# Mutating a nanobody against an Algoriphagus NlpE domain protein

The target was an NlpE N-terminal domain-containing protein from Algoriphagus.

Target sequence: MFWKRTKIKLLFYAMLFTLIACSQIRNEDEELVEYIAKITASKSPEGNFIILADNGCSGCRKIVQQYSLSHPQEEFETTLIIRDIKTLDMVKDDFWDFSGKLFIDSLRVYEKTDLNLPPAISFSIQNGKIKPLPLDLDI

Starting nanobody, numbered sequentially rather than by an antibody scheme: QVQLQESGGGLVQAGGSLRLSCVASGRTGSIISAVWFRQAPGKERKFVAAIQGEGTDYAESVKGRFTISRDNAKNTVHLQMNSLKPEDTAVYYCHSSFEGEYREYWGKGTQVTVSS

All structures and changes in binding described here were computed, not measured.

## Where CDR1 and CDR2 face the target

The first mutant carried arginine in place of the nanobody's Ala50, in CDR2, and was predicted to impair binding. Neither it nor the starting design could be placed reliably on the target, so no contacts explained the result. The starting design remained the parent sequence, the one each new mutant had to beat.

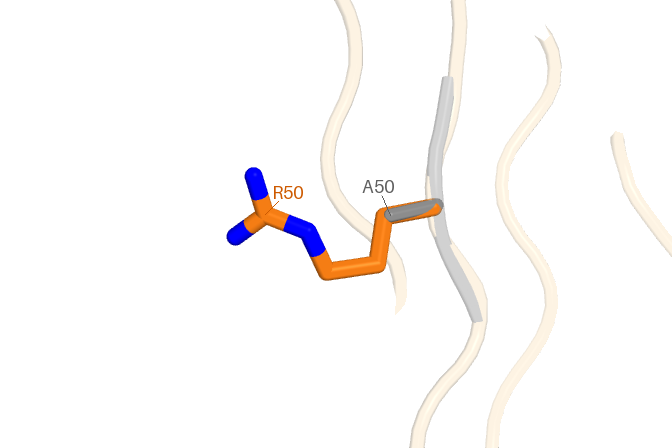
Arginine (orange) in place of Ala50 (gray), with the old binder laid onto the new pose and no target residue (blue in other close-ups) near enough to draw. Throughout, dashed lines are the polar contacts of just the one model drawn; the text follows the consensus of the predictions, so the two can differ.

With serine in place of Ala50, predicted affinity rose. The model now settled into a defined pose, with Ser50 resting against the target's Ser106 and hydrogen bonding to its backbone. Serine adds only a hydroxyl to alanine, probably enough to reach a polar backbone without crowding it. This mutant became the parent sequence.

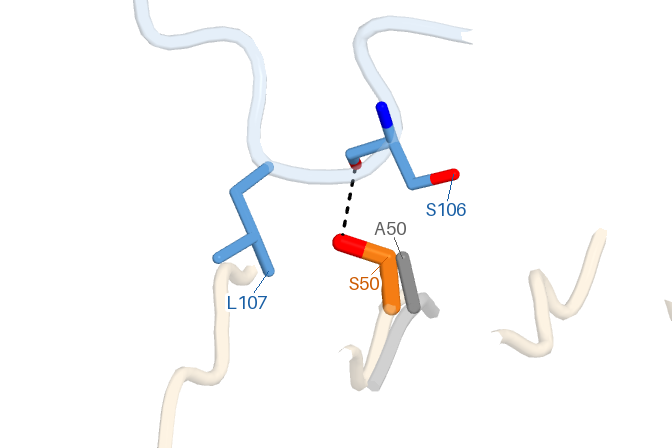
Serine in place of Ala50, with the target's Ser106 and Leu107.

Threonine in place of Ser33, in CDR1, was predicted to impair binding. Both side chains only grazed the target's Ser106, and the nanobody's Gln52 even gained a hydrogen bond to that residue. The contacts did not account for the decline, and the mutation was set aside.

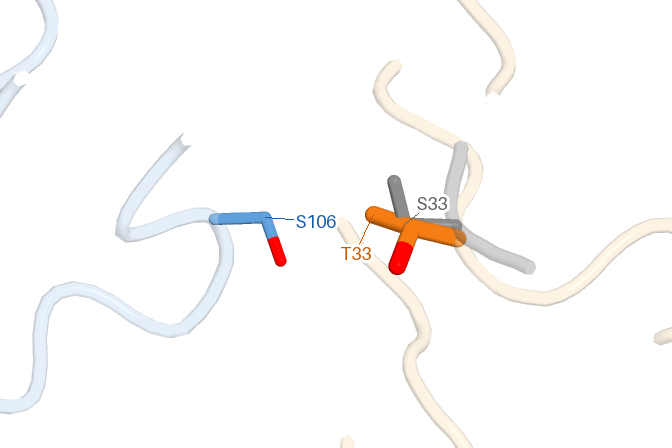
Threonine in place of Ser33, with the target's Ser106.

Predicted affinity fell sharply with tyrosine in place of Asp57, in CDR2. The aspartate had lain against the target's Leu107 and formed a salt bridge with its Arg108, whereas the mutant had no dependable pose. A bulky, neutral ring cannot pair charges with arginine, which may explain the loss. Asp57 stayed.

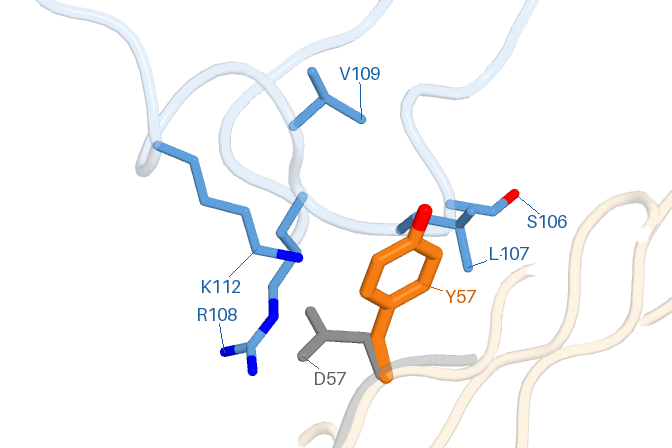
Tyrosine in place of Asp57, laid onto the earlier design's pose, with target residues including Ser106, Leu107 and Arg108.

## CDR3 and the surrounding contacts

Leucine in place of His95, in CDR3, was predicted to improve binding. Histidine had sat against the target's Leu88, while leucine only brushed Leu88 and Ile104. Elsewhere, the nanobody's Gln52 gained a hydrogen bond to the target's Ser106, and its Val35 lost contact with the target's Ile85. These shifts offered no clear explanation, though a nonpolar side chain may suit such greasy neighbours better than a polar ring. Leu95 joined Ser50 in the parent sequence.

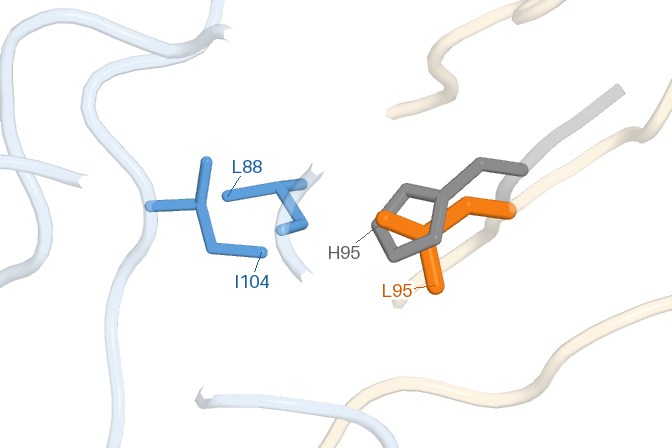
Leucine in place of His95, with the target's Leu88 and Ile104.

Methionine in place of the nanobody's Tyr102, also in CDR3, brought a large fall in predicted affinity. Tyrosine had lain against Lys101 and Phe103 in a target strand, with its backbone hydrogen bonded to that of the target's Leu102. Methionine kept only the Lys101 contact. A flat, rigid ring probably held this stretch of the loop against the strand better than a flexible chain could, and Tyr102 was retained.

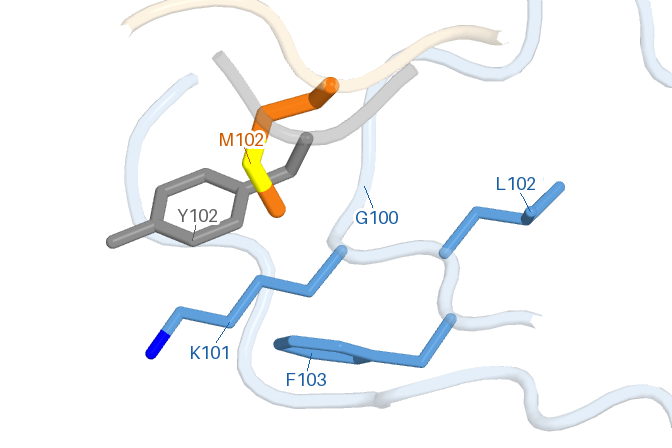
Methionine in place of Tyr102, with the target's Gly100, Lys101, Leu102 and Phe103.

The next mutant combined histidine in place of Asp57 with leucine in place of Arg103, in CDR3, and was predicted to impair binding severely. Asp57 had supplied the salt bridge to the target's Arg108, while Arg103 had only skimmed the target's Trp96 and Leu102. The mutant could not be positioned with any certainty. Losing the negative charge was a plausible cause, but the two mutations could not be separated, and neither was kept.

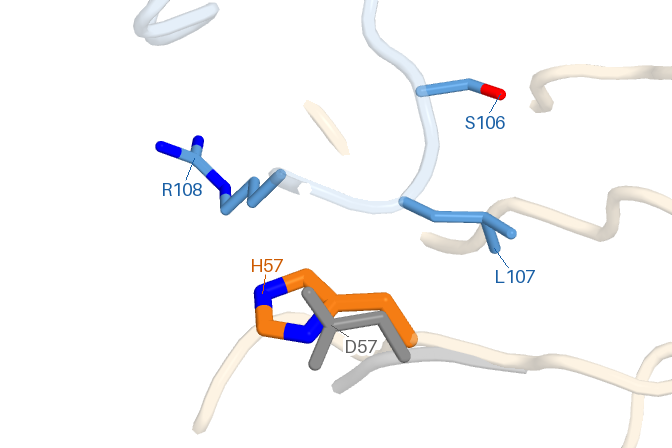
Histidine in place of Asp57 in the double mutant, with the target's Ser106, Leu107 and Arg108.

Threonine in place of Ser33, together with tyrosine in place of Glu104 in CDR3, raised predicted affinity. Position 33 still made only glancing contact with the target's Ser106. Glu104 had touched the target's Val91 and Ile104, whereas the tyrosine stretched along its Leu102, Phe103 and Ile104 and hydrogen bonded to the Ile104 backbone. The nanobody's Glu44 also came to rest on the target's Thr87.

An aromatic ring would seem a better match than a carboxylate for this hydrophobic strand. Still, the tyrosine was never tried alone, and the threonine had been tried alone only in an earlier parent, so the gain belonged to the pair. Both entered the parent sequence.

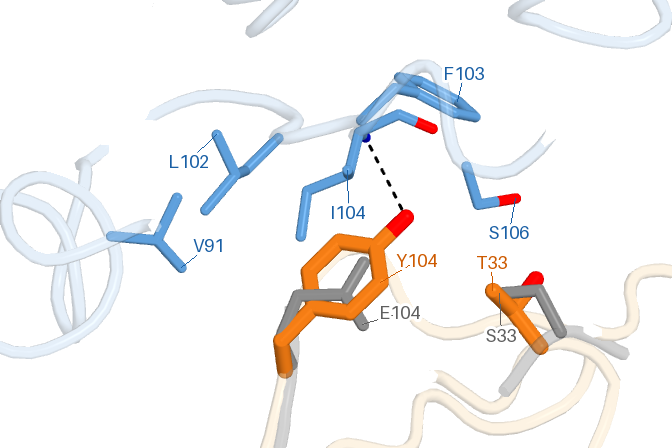
Tyrosine in place of Glu104 and threonine in place of Ser33, with the target's Val91, Leu102, Phe103, Ile104 and Ser106.

## Along the target loop from Ser106 to Arg108

Phenylalanine in place of Gln52, in CDR2, left predicted affinity about the same. Glutamine had hydrogen bonded to the target's Ser106 and leaned on its Leu107, and phenylalanine preserved only the Leu107 contact. Either the bond was worth little or the nonpolar ring made up for it. The parent sequence kept Gln52.

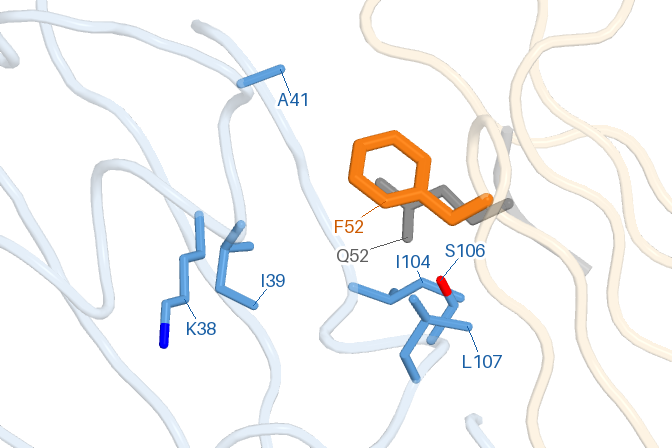
Phenylalanine in place of Gln52, with target residues including Ile39, Ser106 and Leu107.

Predicted binding hardly changed with isoleucine in place of Thr56, in CDR2. Both residues sat at the fringe of the target's Leu107, so the greasier side chain apparently found little extra surface to bury. It was not adopted.

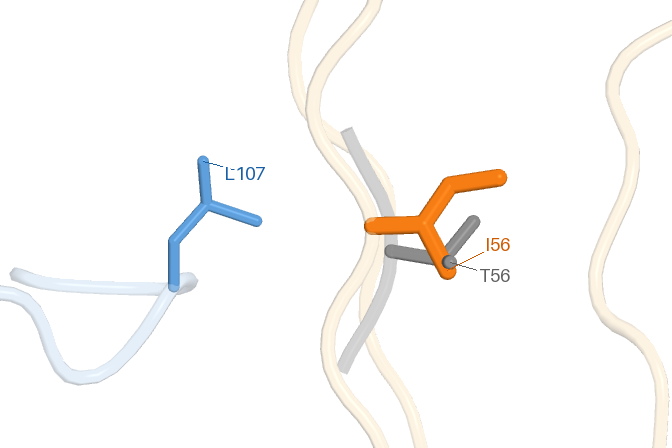
Isoleucine in place of Thr56, with the target's Leu107.

A mutant with glycine in place of Asp57 and arginine in place of Tyr58, both in CDR2, was predicted to impair binding greatly. Glycine lost the salt bridge to the target's Arg108 and kept only a faint contact with Leu107. Tyr58 had hydrogen bonded to Arg108 through its own backbone, but Arg58 made no lasting contact with the target. The nanobody's Phe47 also parted from Arg108. Removing a negative charge and adding a positive one beside an arginine was probably unfavorable, though each mutation's share was unknown. Both were dropped.

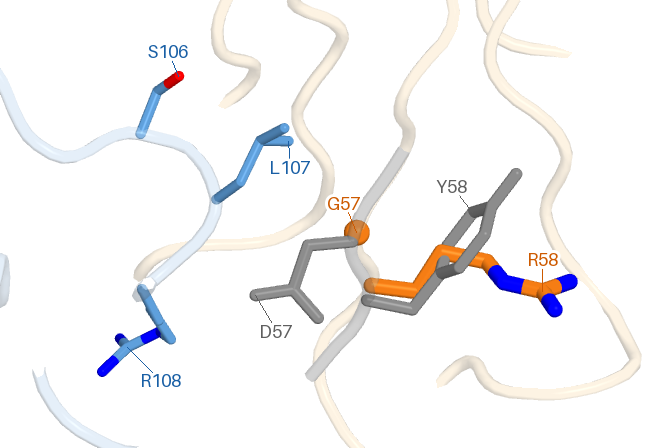
Glycine in place of Asp57 and arginine in place of Tyr58, with the target's Ser106, Leu107 and Arg108.

Leucine in place of Thr33, in CDR1, made no appreciable difference to predicted affinity. Where threonine had just reached the target's Ser106, leucine sat firmly against both Ser106 and Ile104. The nanobody's Tyr104 gained contact with the target's Val91 and a hydrogen bond to the Leu102 backbone, but its Tyr102 lost the backbone bond to that same leucine. Gains and losses may have cancelled, and Thr33 stayed.

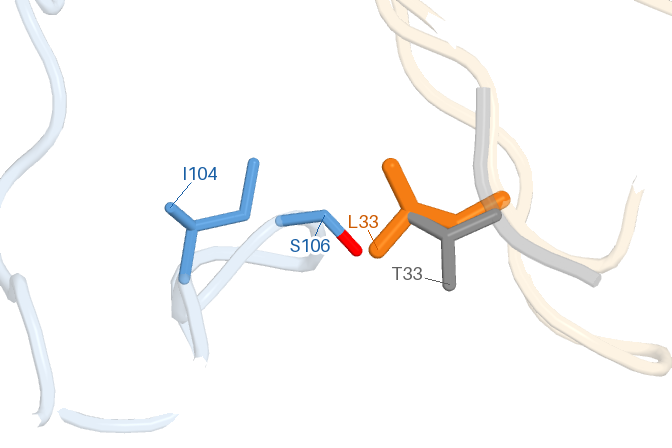
Leucine in place of Thr33, with the target's Ile104 and Ser106.

With asparagine in place of Asp57, predicted affinity fell. Asparagine still touched the target's Leu107 and Arg108, but the salt bridge was gone, and the nanobody's Phe47 and Tyr58 both lost their hold on Arg108. Because asparagine is nearly the same shape as aspartate, this was the clearest sign that the charge itself mattered, perhaps by holding the arginine where its other partners could reach it. The parent sequence was unchanged.

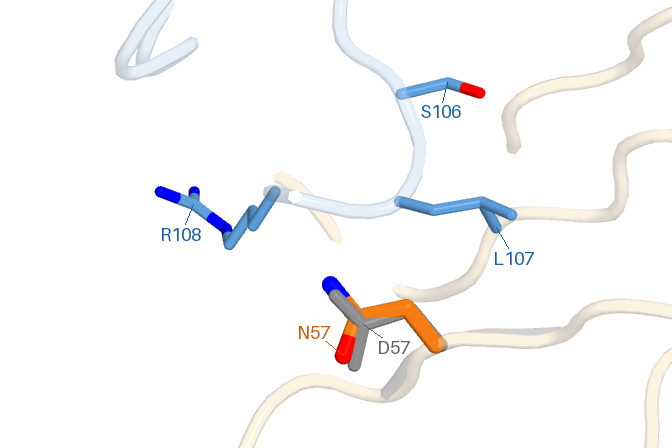
Asparagine in place of Asp57, with the target's Ser106, Leu107 and Arg108.

Tryptophan in place of Tyr58 was predicted to neither improve nor impair binding noticeably. The hydrogen bond to the target's Arg108 survived, as might be expected of a bond made by the nanobody's backbone. The larger ring added no contact and was not carried forward.

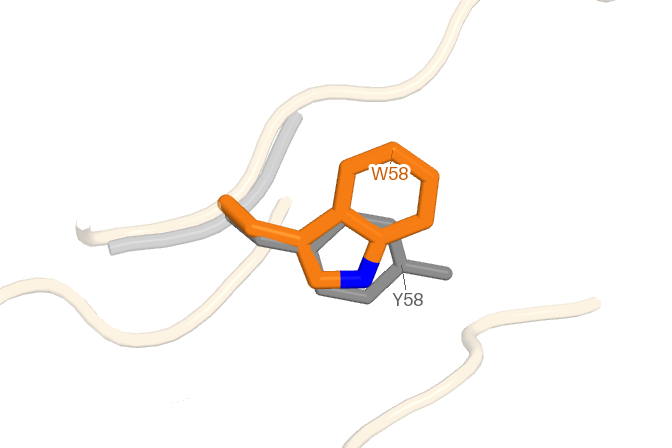
Tryptophan in place of Tyr58, with no target residue close enough to draw.

Predicted affinity held roughly steady with alanine in place of Gly55, in CDR2. The added methyl group turned a slight touch on the target's Leu107 into a closer fit, but that seemed too little to matter. The glycine remained.

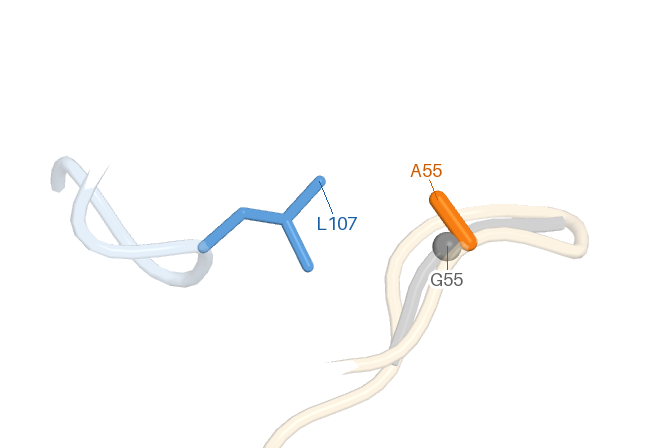
Alanine in place of Gly55, with the target's Leu107.

Aspartate in place of Ser50 was predicted to impair binding heavily. Serine had nestled against the target's Ser106 and bonded to its backbone, while the mutant yielded no trustworthy pose. Aspartate is larger, costly to bury and normally unable to donate a hydrogen bond, any of which might have counted against it. Ser50 was kept.

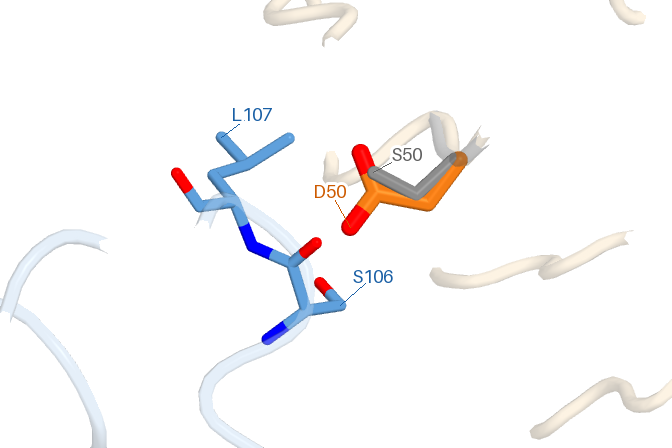
Aspartate in place of Ser50, laid onto the earlier design's pose, with the target's Ser106 and Leu107.

Tryptophan in place of Ser50 sent predicted affinity steeply down. The serine's contacts with the target's Ser106 again gave way to an uncertain pose, and the mutation was discarded. Taken with arginine and aspartate, this suggested a tight space suited to a small, neutral side chain, with serine's hydroxyl giving it the advantage over alanine.

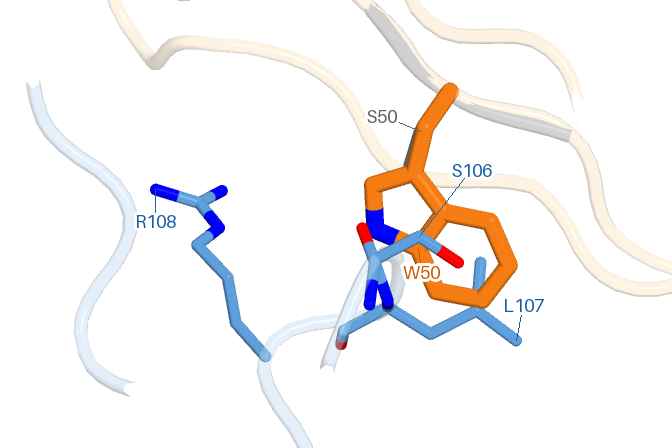
Tryptophan in place of Ser50, laid onto the earlier design's pose, with the target's Ser106, Leu107 and Arg108.

## The whole interface

The best design carried threonine in place of Ser33, serine in place of Ala50, leucine in place of His95 and tyrosine in place of Glu104. Its predicted affinity was far higher than that of the starting nanobody, and its interface was modelled with confidence.

Final sequence: QVQLQESGGGLVQAGGSLRLSCVASGRTGSIITAVWFRQAPGKERKFVASIQGEGTDYAESVKGRFTISRDNAKNTVHLQMNSLKPEDTAVYYCLSSFEGEYRYYWGKGTQVTVSS

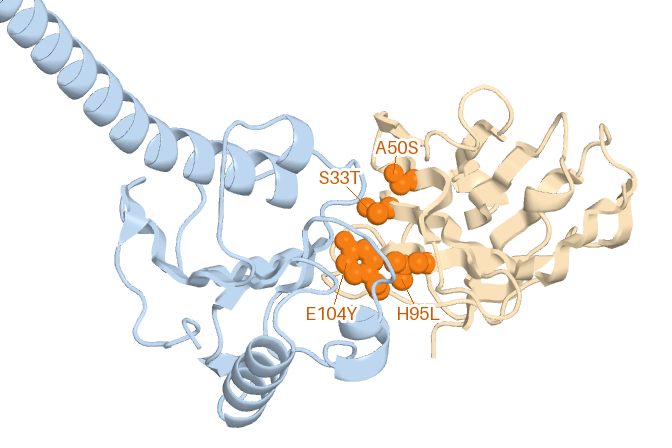
The final complex, with the target in pale blue, the nanobody in pale orange and the side chains that differ from the start as orange spheres.

Along the target's loop from Ser106 to Arg108, the predictions favored a small hydroxyl at nanobody position 50 to meet the Ser106 backbone, and a negative charge at 57 to pair with Arg108. Along the target's strand from Lys101 to Ile104, they favored an aromatic ring at nanobody position 102. The best design also had tyrosine at 104, which arrived together with Thr33, and leucine was preferred to histidine at 95.

Framework residues, none of them mutated, completed the modelled interface. The nanobody's Phe37, Phe47 and Trp106 between them covered the target's Ile85, Thr87, Leu88, Lys92 and Arg108. Its Glu44 rested on the target's Thr87, and its Arg45 bonded to the Thr87 backbone and formed a salt bridge with the target's Asp89.

Larger or greasier side chains at nanobody positions 33, 52, 55, 56 and 58 brought no predicted gain on their own. What the predictions argued against was bulk or charge at 50, giving up the aspartate at 57, and trading the ring at 102 for a flexible chain.